Nanobody variants against MLP-like protein 329

Target, MLP-like protein 329 from Brassicales: MATSGTYVTEVPLKGSADKHYKRWRDENHLFPDAIGHHIQGVTVHDGEWDSHEAIKIWNYTCDGKPEVFKERKEIDDENMVITFRGLEGHVMEQLKVYDLIYQFSQKSPDDIVCKITMIWEKRTDDSPEPSNYMKFLKSVVADMDEHVLKA

Starting nanobody (both chains numbered sequentially): QVQLVESGGGVVQAGGSLRLSCAASGSISRIYSMAWYRQAPGNVRRLVAAIWTIGGPTNYEDSVRGRFTISRDNAENTVSLQMNSLKPEDTAIYYCNVYYTPADGDKFRESWGQGTQVTVSS

In silico complex, binder last:
């Protein structure tokens, strides 16, 4: 059984890569209103909504379980990449590394993709692999697509 | 260490009401969420209702929405579950859950109560 790994998936999106990137880069405060069945709250613990290295706390429901996640954001504007480095939360009780990397790319005039990369490492051999979290993240990215198109 | 004390369980006829309460005590700096779960015989433990302390958002299992209300005392580490219009299928052991940081650190912890029985007779 693998004790660490990297999951990668792509989510096709509509509209503008710039607008999707901005939503994930600067506008996480809009998530609860947009996709409140997944994300019930987001707050800034340290810094600002648009700050590199801002620390945020997320309240969310994954597989019917209410959870809390604390992360530090990293911004790479050159590559349109937003990274959430896991600091604490329910998921970090099983994982000592849990980093979420979102890259937005315009593939053609109408084709946009978000590549989700999850870098993870178990705390113990008995910890489950975080495949359900990747499924959750795909759903969040996909469901946010509708709301970015409306803006 | 955090201890959770549940109260308010018991036997009630269908259509009746019960109020569960859970008090968290011990070395707590901050609570981030509190929740009630239930486990019926032969089933897995499932979420009933949750409340996150920042902003106060809630979430409910579909089968209890409109009948059950979770609430938190702002000044106390107490969460309550008001259960109205009870049905026989609500029969279960109800467990309190808290997600918190202890007084001596920033590391998040989870604690569970021992459970309180709710029995709804037809």
């Amino acid at each position: 059984m693998a004790t660490s790994g990297t999951y990668v998936t792509e989510v096709p999106l509509k509209g503008s890569a710039d607008k999707h990137y901005k939503r994930w880069r600067d506008e996480n405060h809009l998530f609860p209103d947009a996709i409140g069945h997944h994300i019930q709250g987001v707050t800034v613990h340290d810094g600002e909504w648009d700050s590199h290295e801002a620390i945020k706390i997320w309240n969310y429901t994954c597989d019917g379980k209410p959870e809390v996640f604390k992360e530090r954001k990293e911004i790479d504007d050159e590559n349109m990449v937003i990274t959430f480095r896991g600091l604490e939360g329910h998921v970090m009780e099983q994982l000592k590394v849990y980093d979420l990397i979102y890259q937005f790319s315009q593939k053609s005039p109408d084709d946009i993709v978000c590549k989700i990369t999850m870098i993870w490492e178990k705390r113990t051999d008995d910890s489950p692999e975080p495949s359900n979290y990747m499924k959750f993240l795909k759903s969040v990215v996909a469901d946010m697509d509708e709301h970015v198109l409306k803006a | 260490q955090v201890q959770l004390v549940e109260s308010g369980g018991g036997v009630v006829q269908a259509g009746g009401s019960l109020r569960l309460s859970c008090a968290a005590s011990g070395s707590i700096s901050r609570i981030y969420s509190m929740a009630w779960y239930r486990q019926a015989p032969g089933n897995v433990r499932r979420l009933v209702a949750a409340i996150w302390t920042i902003g106060g958002p809630t979430n409910y299992e579909d089968s209890v929405r409109g009948r059950f209300t979770i609430s938190r005392d702002n000044a106390e580490n107490t969460v309550s579950l008001q259960m109205n219009s009870l049905k026989p299928e609500d029969t279960a052991i109800y467990y309190c859950n808290v997600y918190y940081t202890p007084a001596d650190g920033d590391k998040f912890r989870e604690s569970w109560g021992q459970g309180t029985q709710v029995t709804v007779s037809s």

All structures and effects on binding described here are computed predictions, not measurements.

1. The first mutant is K107->R/R109->N, in the binder's CDR3. K107 lies near the like-charged target R123, and R109 has no stable contact. Set against the starting design, our reference, this variant is predicted to be a much weaker binder. R107 meets target E88 and binder W52 gains a hydrogen bond to target Q40, but binder W52 and Y99 lose theirs to the target backbone at E67 and G89. Those losses may explain the drop, and neither swap is kept.

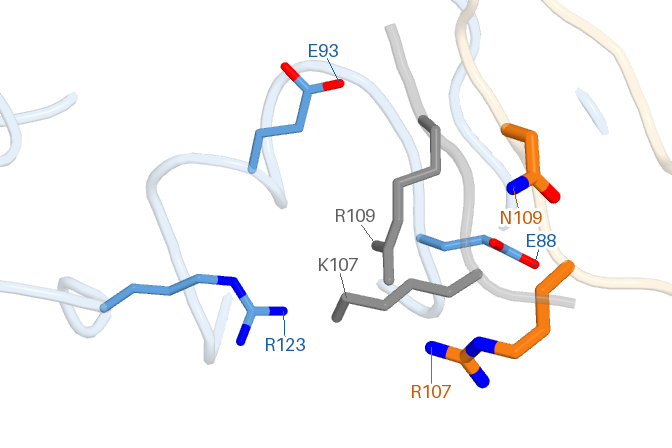
K107->R/R109->N near target E88, E93 and R123, with old side chains in gray, new ones in orange and target residues in blue. In every panel, a dashed line is a polar contact in that particular model; the text goes by what most predictions agree on, which may be fewer bonds.

2. K107->E reverses the binder's charge beside target R123. Under this swap, the modelled interface becomes neither clearly stronger nor weaker, so the reference stands. E107 only grazes target E88, and binder F108 loses its backbone hydrogen bond to that residue. Any relief from repulsion may be offset by bringing two acids together.

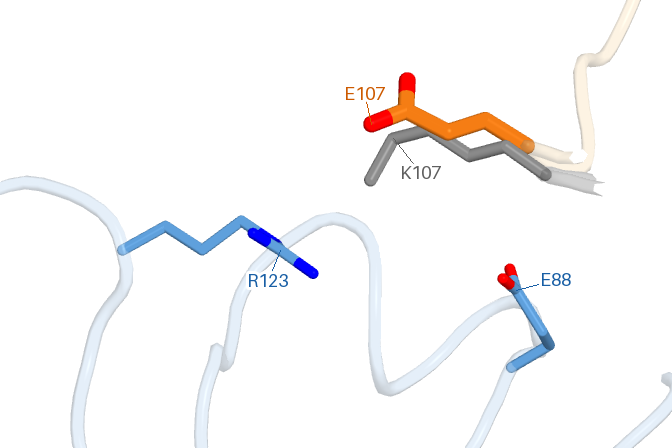
K107->E with target E88 and R123.

3. K107->R, now alone, keeps the positive charge near target R123. Put simply, it is predicted to make the binder stick more tightly, and this mutant becomes the reference. Though still near R123, the arginine rests against target E88 and forms a salt bridge, probably helped by its longer reach. This points to R109->N as the liability in mutant 1.

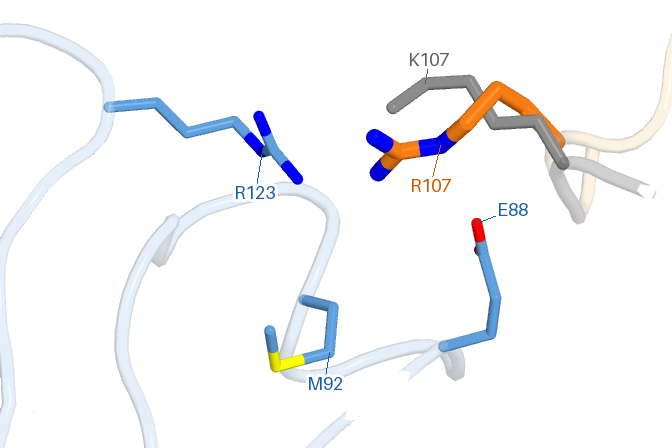
K107->R with target E88, M92 and R123.

4. I54->L alters a CDR2 residue that rests on target T43. Against the reference, this variant is computed to be a far weaker binder and is dropped. It has no reliable pose from which to read contacts. Leucine matches isoleucine in size but branches farther from the backbone, so shape may matter here.

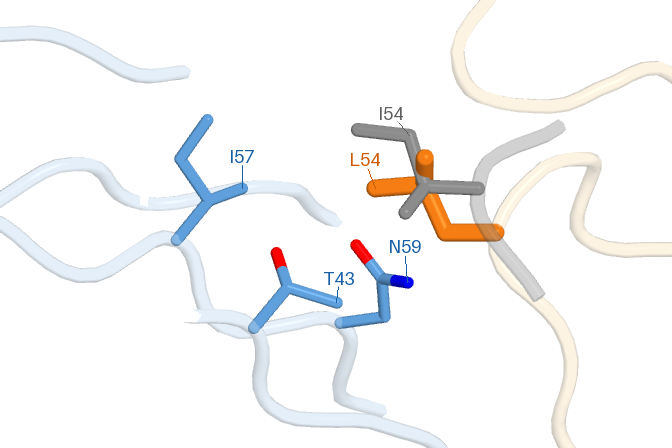
I54->L with target T43, I57 and N59.

5. P57->Y replaces a CDR2 proline lying against target Q40. The predicted interface becomes much weaker, and proline stays. Tyrosine touches Q40 and reaches target G36, while binder R107 loses its packing against target E88. The extra reach may not make up for losing a rigid residue that shapes the loop.

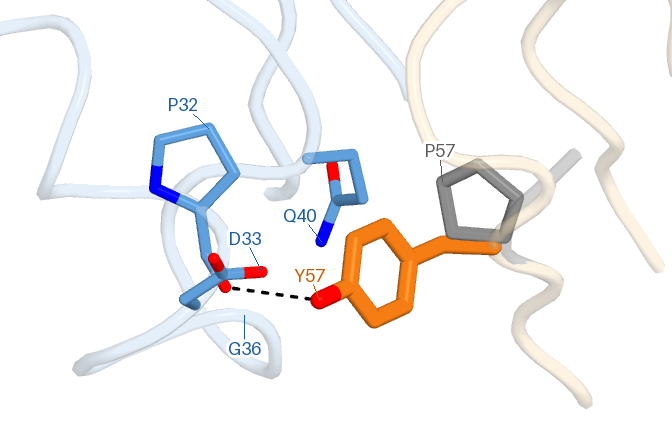
P57->Y with target P32, D33, G36 and Q40, the old binder overlaid on the new pose.

6. A50->V enlarges a CDR2 side chain that sits against target P66. The binder is expected to stick less tightly, so A50 remains. Valine still meets P66 and binder F108 picks up target G89, but binder W52 loses its hydrogen bond to the backbone of target E67. The added bulk may nudge the tryptophan out of place.

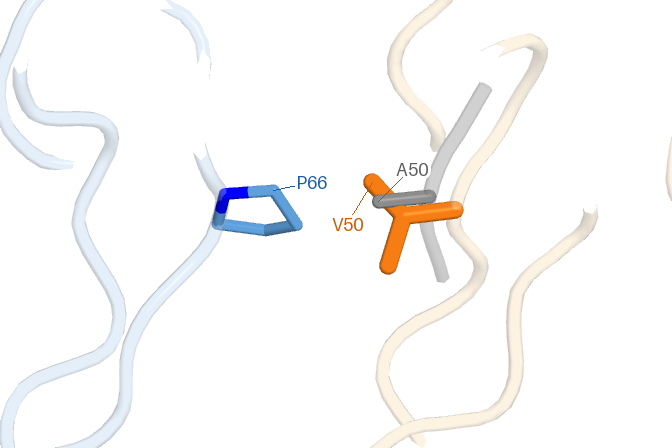
A50->V with target P66.

7. A50->Y/Y99->M changes both the alanine against target P66 and a CDR3 tyrosine. Y99 contacts target V68, G89 and H90, and hydrogen-bonds to E93 and the backbone of G89 and H90. This variant is predicted to be a far weaker binder than the reference and is discarded. No dependable pose emerges. Crowding at P66 and loss of the tyrosine's polar bonds are both plausible, but cannot be separated.

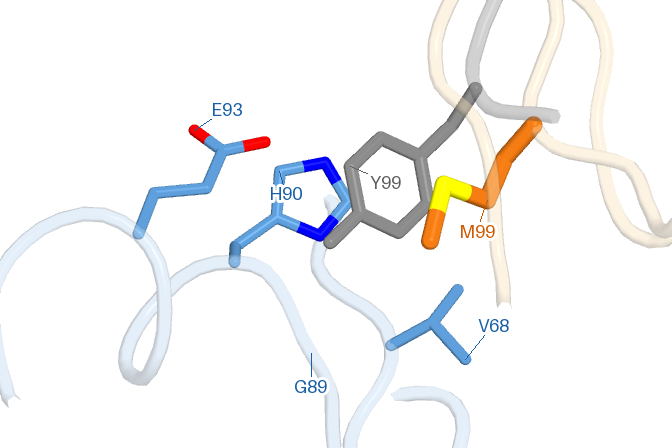
Y99->M with target V68, G89, H90 and E93.

8. Y32->H/I54->V shrinks a CDR1 residue touching target V68 and the CDR2 residue touching target T43. Under these swaps, the computed interface becomes stronger, and both enter the reference. H32 only brushes V68, and V54 has no steady partner. Binder F108 gains target G89 but loses its backbone bond to target E88, and binder R107 loses its packing and salt bridge there too. These contacts do not explain the gain, and neither swap can take the credit alone.

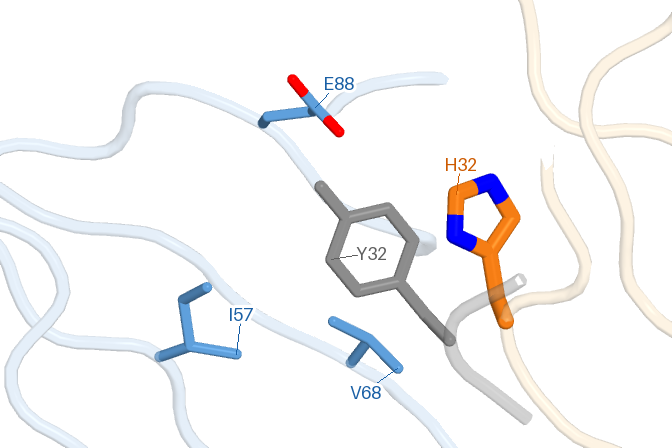
Y32->H with target I57, V68 and E88.

9. S33->V replaces a CDR1 serine that scarcely reaches target P66. In short, it is predicted to make the binder stick more tightly, and it joins the reference. Valine settles against P66, while binder V54 now contacts target T43 and I57 and forms a backbone hydrogen bond to target N59. A small nonpolar group probably suits the proline ring better than a hydroxyl does, and may help seat CDR2.

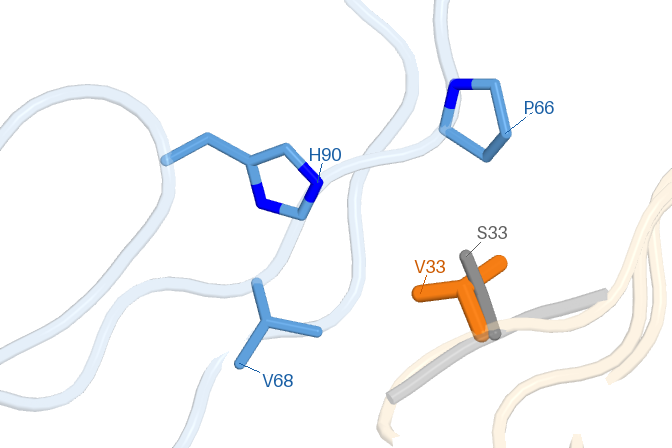
S33->V with target P66, V68 and H90.

10. V54->A trims the binder side chain now lying on target T43 and I57. Compared with the reference, this variant is modelled as a much weaker binder, so valine stays. Alanine only skims target T43 and N59. Binder V33 and L47 lose touch with target P66 and G64 respectively, and binder W52 trades its hydrogen bond to target E67 for simple contact. Although binder Y99 gains contacts, the valine's methyl groups seem to be needed to seat this side of the interface.

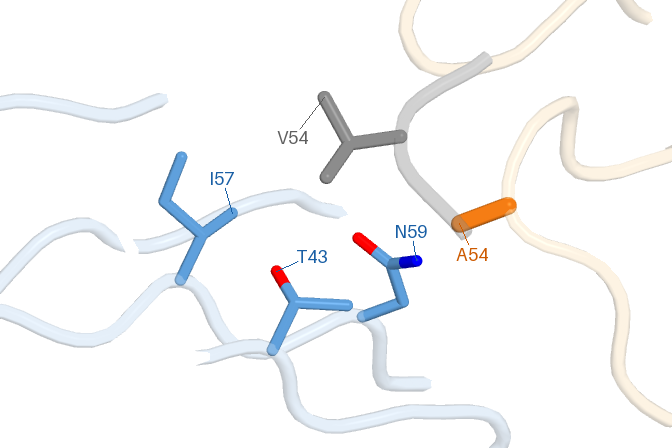
V54->A with target T43, I57 and N59.

11. V33->Q/N59->S changes the valine on target P66 and the binder's own N59, which touches target Q40 and hydrogen-bonds to target T61. The predicted interface becomes far weaker, and neither swap is kept. Q33 touches P66 and bonds to its backbone, but S59 hardly reaches T61. The pose shifts: binder Y99 gains contacts, while binder L47, W52 and V54 lose target G64, Y60 and T43 respectively. Either the longer glutamine or the shorter serine could be responsible.

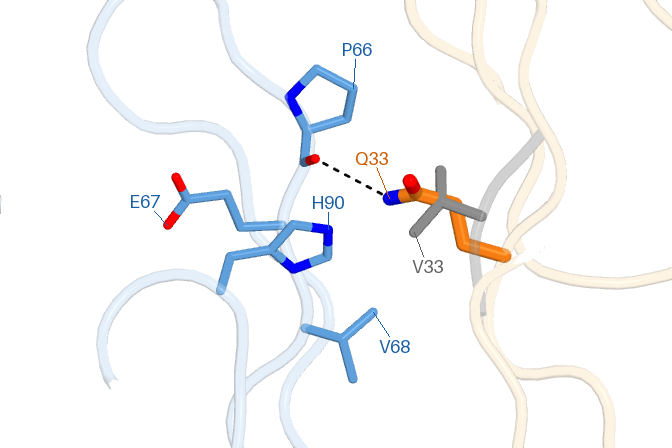
V33->Q with target P66, E67, V68 and H90.

12. R30->D reverses the charge of a CDR1 residue in faint contact with target E88. Put simply, the binder is expected to stick less tightly, so R30 is retained. Aspartate finds no lasting contact, and binder F108 loses target H90. A positive charge probably suits the neighbourhood of acidic E88 better, even without close packing.

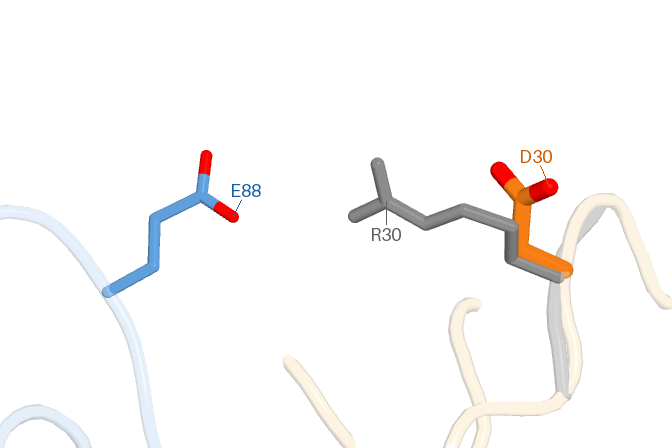
R30->D with target E88.

13. W52->F alters the CDR2 tryptophan that spans target Q40, N59, Y60 and P66 and hydrogen-bonds to the backbone of E67. Set against the reference, the variant is a much weaker predicted binder and is dropped. Phenylalanine keeps Q40, N59 and P66 and adds target V68, but loses Y60 and the hydrogen bond. The larger indole ring and its NH donor appear to matter more than aromatic character alone.

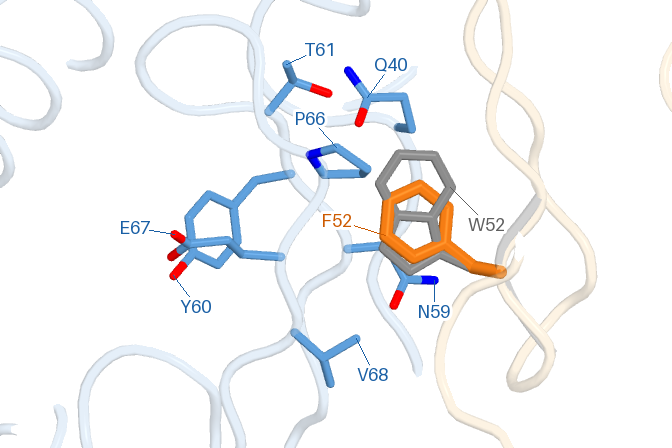
W52->F with target Q40, N59, Y60, P66, E67 and V68.

14. P57->L replaces the binder proline, which now touches target Q40 and N59. Under this swap, the modelled interface becomes much weaker, leaving the reference unchanged. Leucine keeps both partners and binder Y99 gains bonds to the target backbone. However, binder V54 loses target I57 and its backbone bond to target N59, and binder F108 loses target H90. Proline may serve mainly to position its CDR2 neighbours.

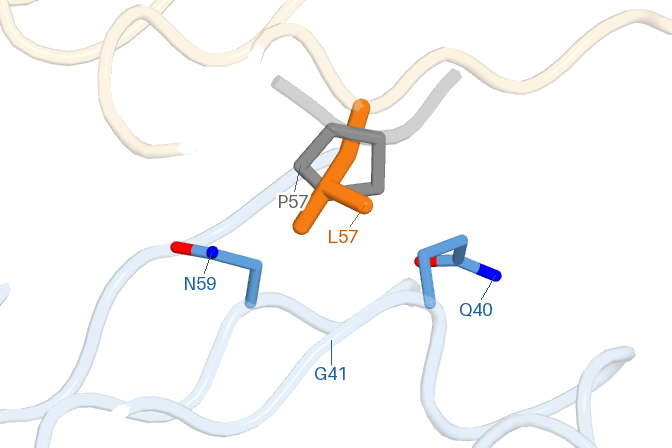
P57->L with target Q40, G41 and N59.

15. P57->Y/T58->D changes the same proline together with binder T58, which grazes target Q40. The pair is predicted to make the binder stick less tightly and is not kept. Y57 lies against target Q40 and G41 and hydrogen-bonds to the backbone of V42, while D58 stays marginal. Losing proline is again a likely cost. The drop is milder than in mutant 5, but the reference differs, so T58->D cannot be credited.

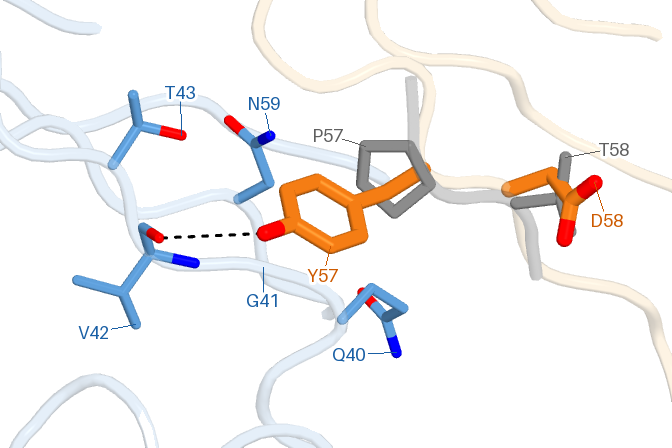
P57->Y/T58->D with target Q40, G41, V42, T43 and N59.

16. V54->I restores the original binder residue where valine touches target T43 and I57. The variant is computed to be a roughly equivalent binder, and the reference keeps valine. Isoleucine makes the same contacts, including the backbone bond to target N59. Both residues branch at the beta carbon, unlike leucine and alanine, which suggests that this shape is what the site prefers.

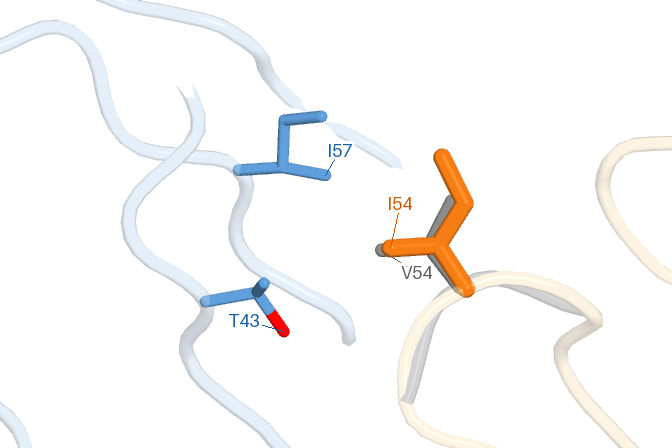
V54->I with target T43 and I57.

17. W52->E/R107->G replaces the tryptophan over target Q40, N59, Y60 and P66, along with the CDR3 arginine. R107 now leans on target E93 and R123, with a salt bridge to E93 and a hydrogen bond to its backbone. The predicted interface becomes far weaker, and the mutant is discarded. It cannot be placed reliably on the target. Given mutant 13, losing tryptophan probably contributes, but the share due to glycine is unknown.

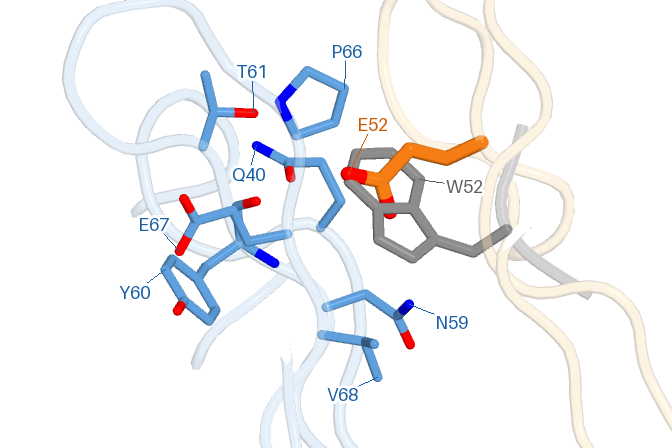
W52->E with target Q40, N59, Y60, P66 and E67.

The best design carries Y32->H/S33->V/I54->V/K107->R. It has a confidently modelled interface and is predicted to bind far better than the start: QVQLVESGGGVVQAGGSLRLSCAASGSISRIHVMAWYRQAPGNVRRLVAAIWTVGGPTNYEDSVRGRFTISRDNAENTVSLQMNSLKPEDTAIYYCNVYYTPADGDRFRESWGQGTQVTVSS

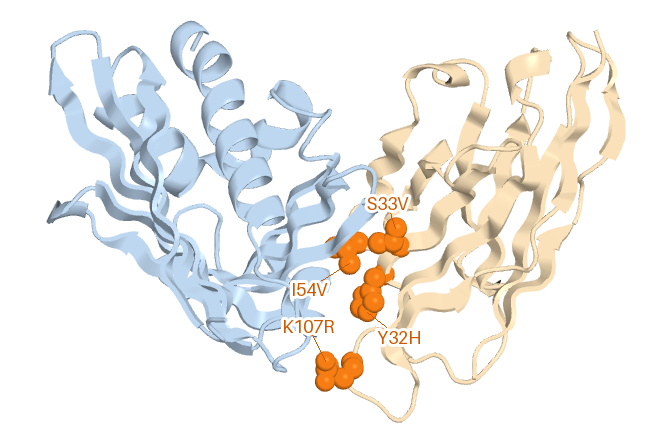
The final complex, with the target in pale blue, the binder in pale orange and side chains that differ from the start as orange spheres.

The predictions favor a binder whose CDR2 fits closely on the target's strands. Binder position 52 wants tryptophan, for broad contact and a hydrogen bond to the backbone of target E67. Position 54 wants a beta-branched valine or isoleucine against target T43 and I57, and position 57 wants proline. Around target P66, the favored binder residues are nonpolar: valine at 33 and a small alanine at 50, beside the untested L47. Binder N59 bonds to target T61 and binder H32 touches target V68, though neither is tested alone.

In CDR3, binder Y99 and F108 cover the region around target H90, and arginine is favored at 107, within reach of the acidic target E88 or E93. The predictions argue against bulk at binder position 50, leucine or alanine at 54, replacing W52 or P57, an acid at 30 and probably asparagine at 109. They also caution against chasing added contacts, which often come with weaker predicted binding when the fit of CDR2 is disturbed.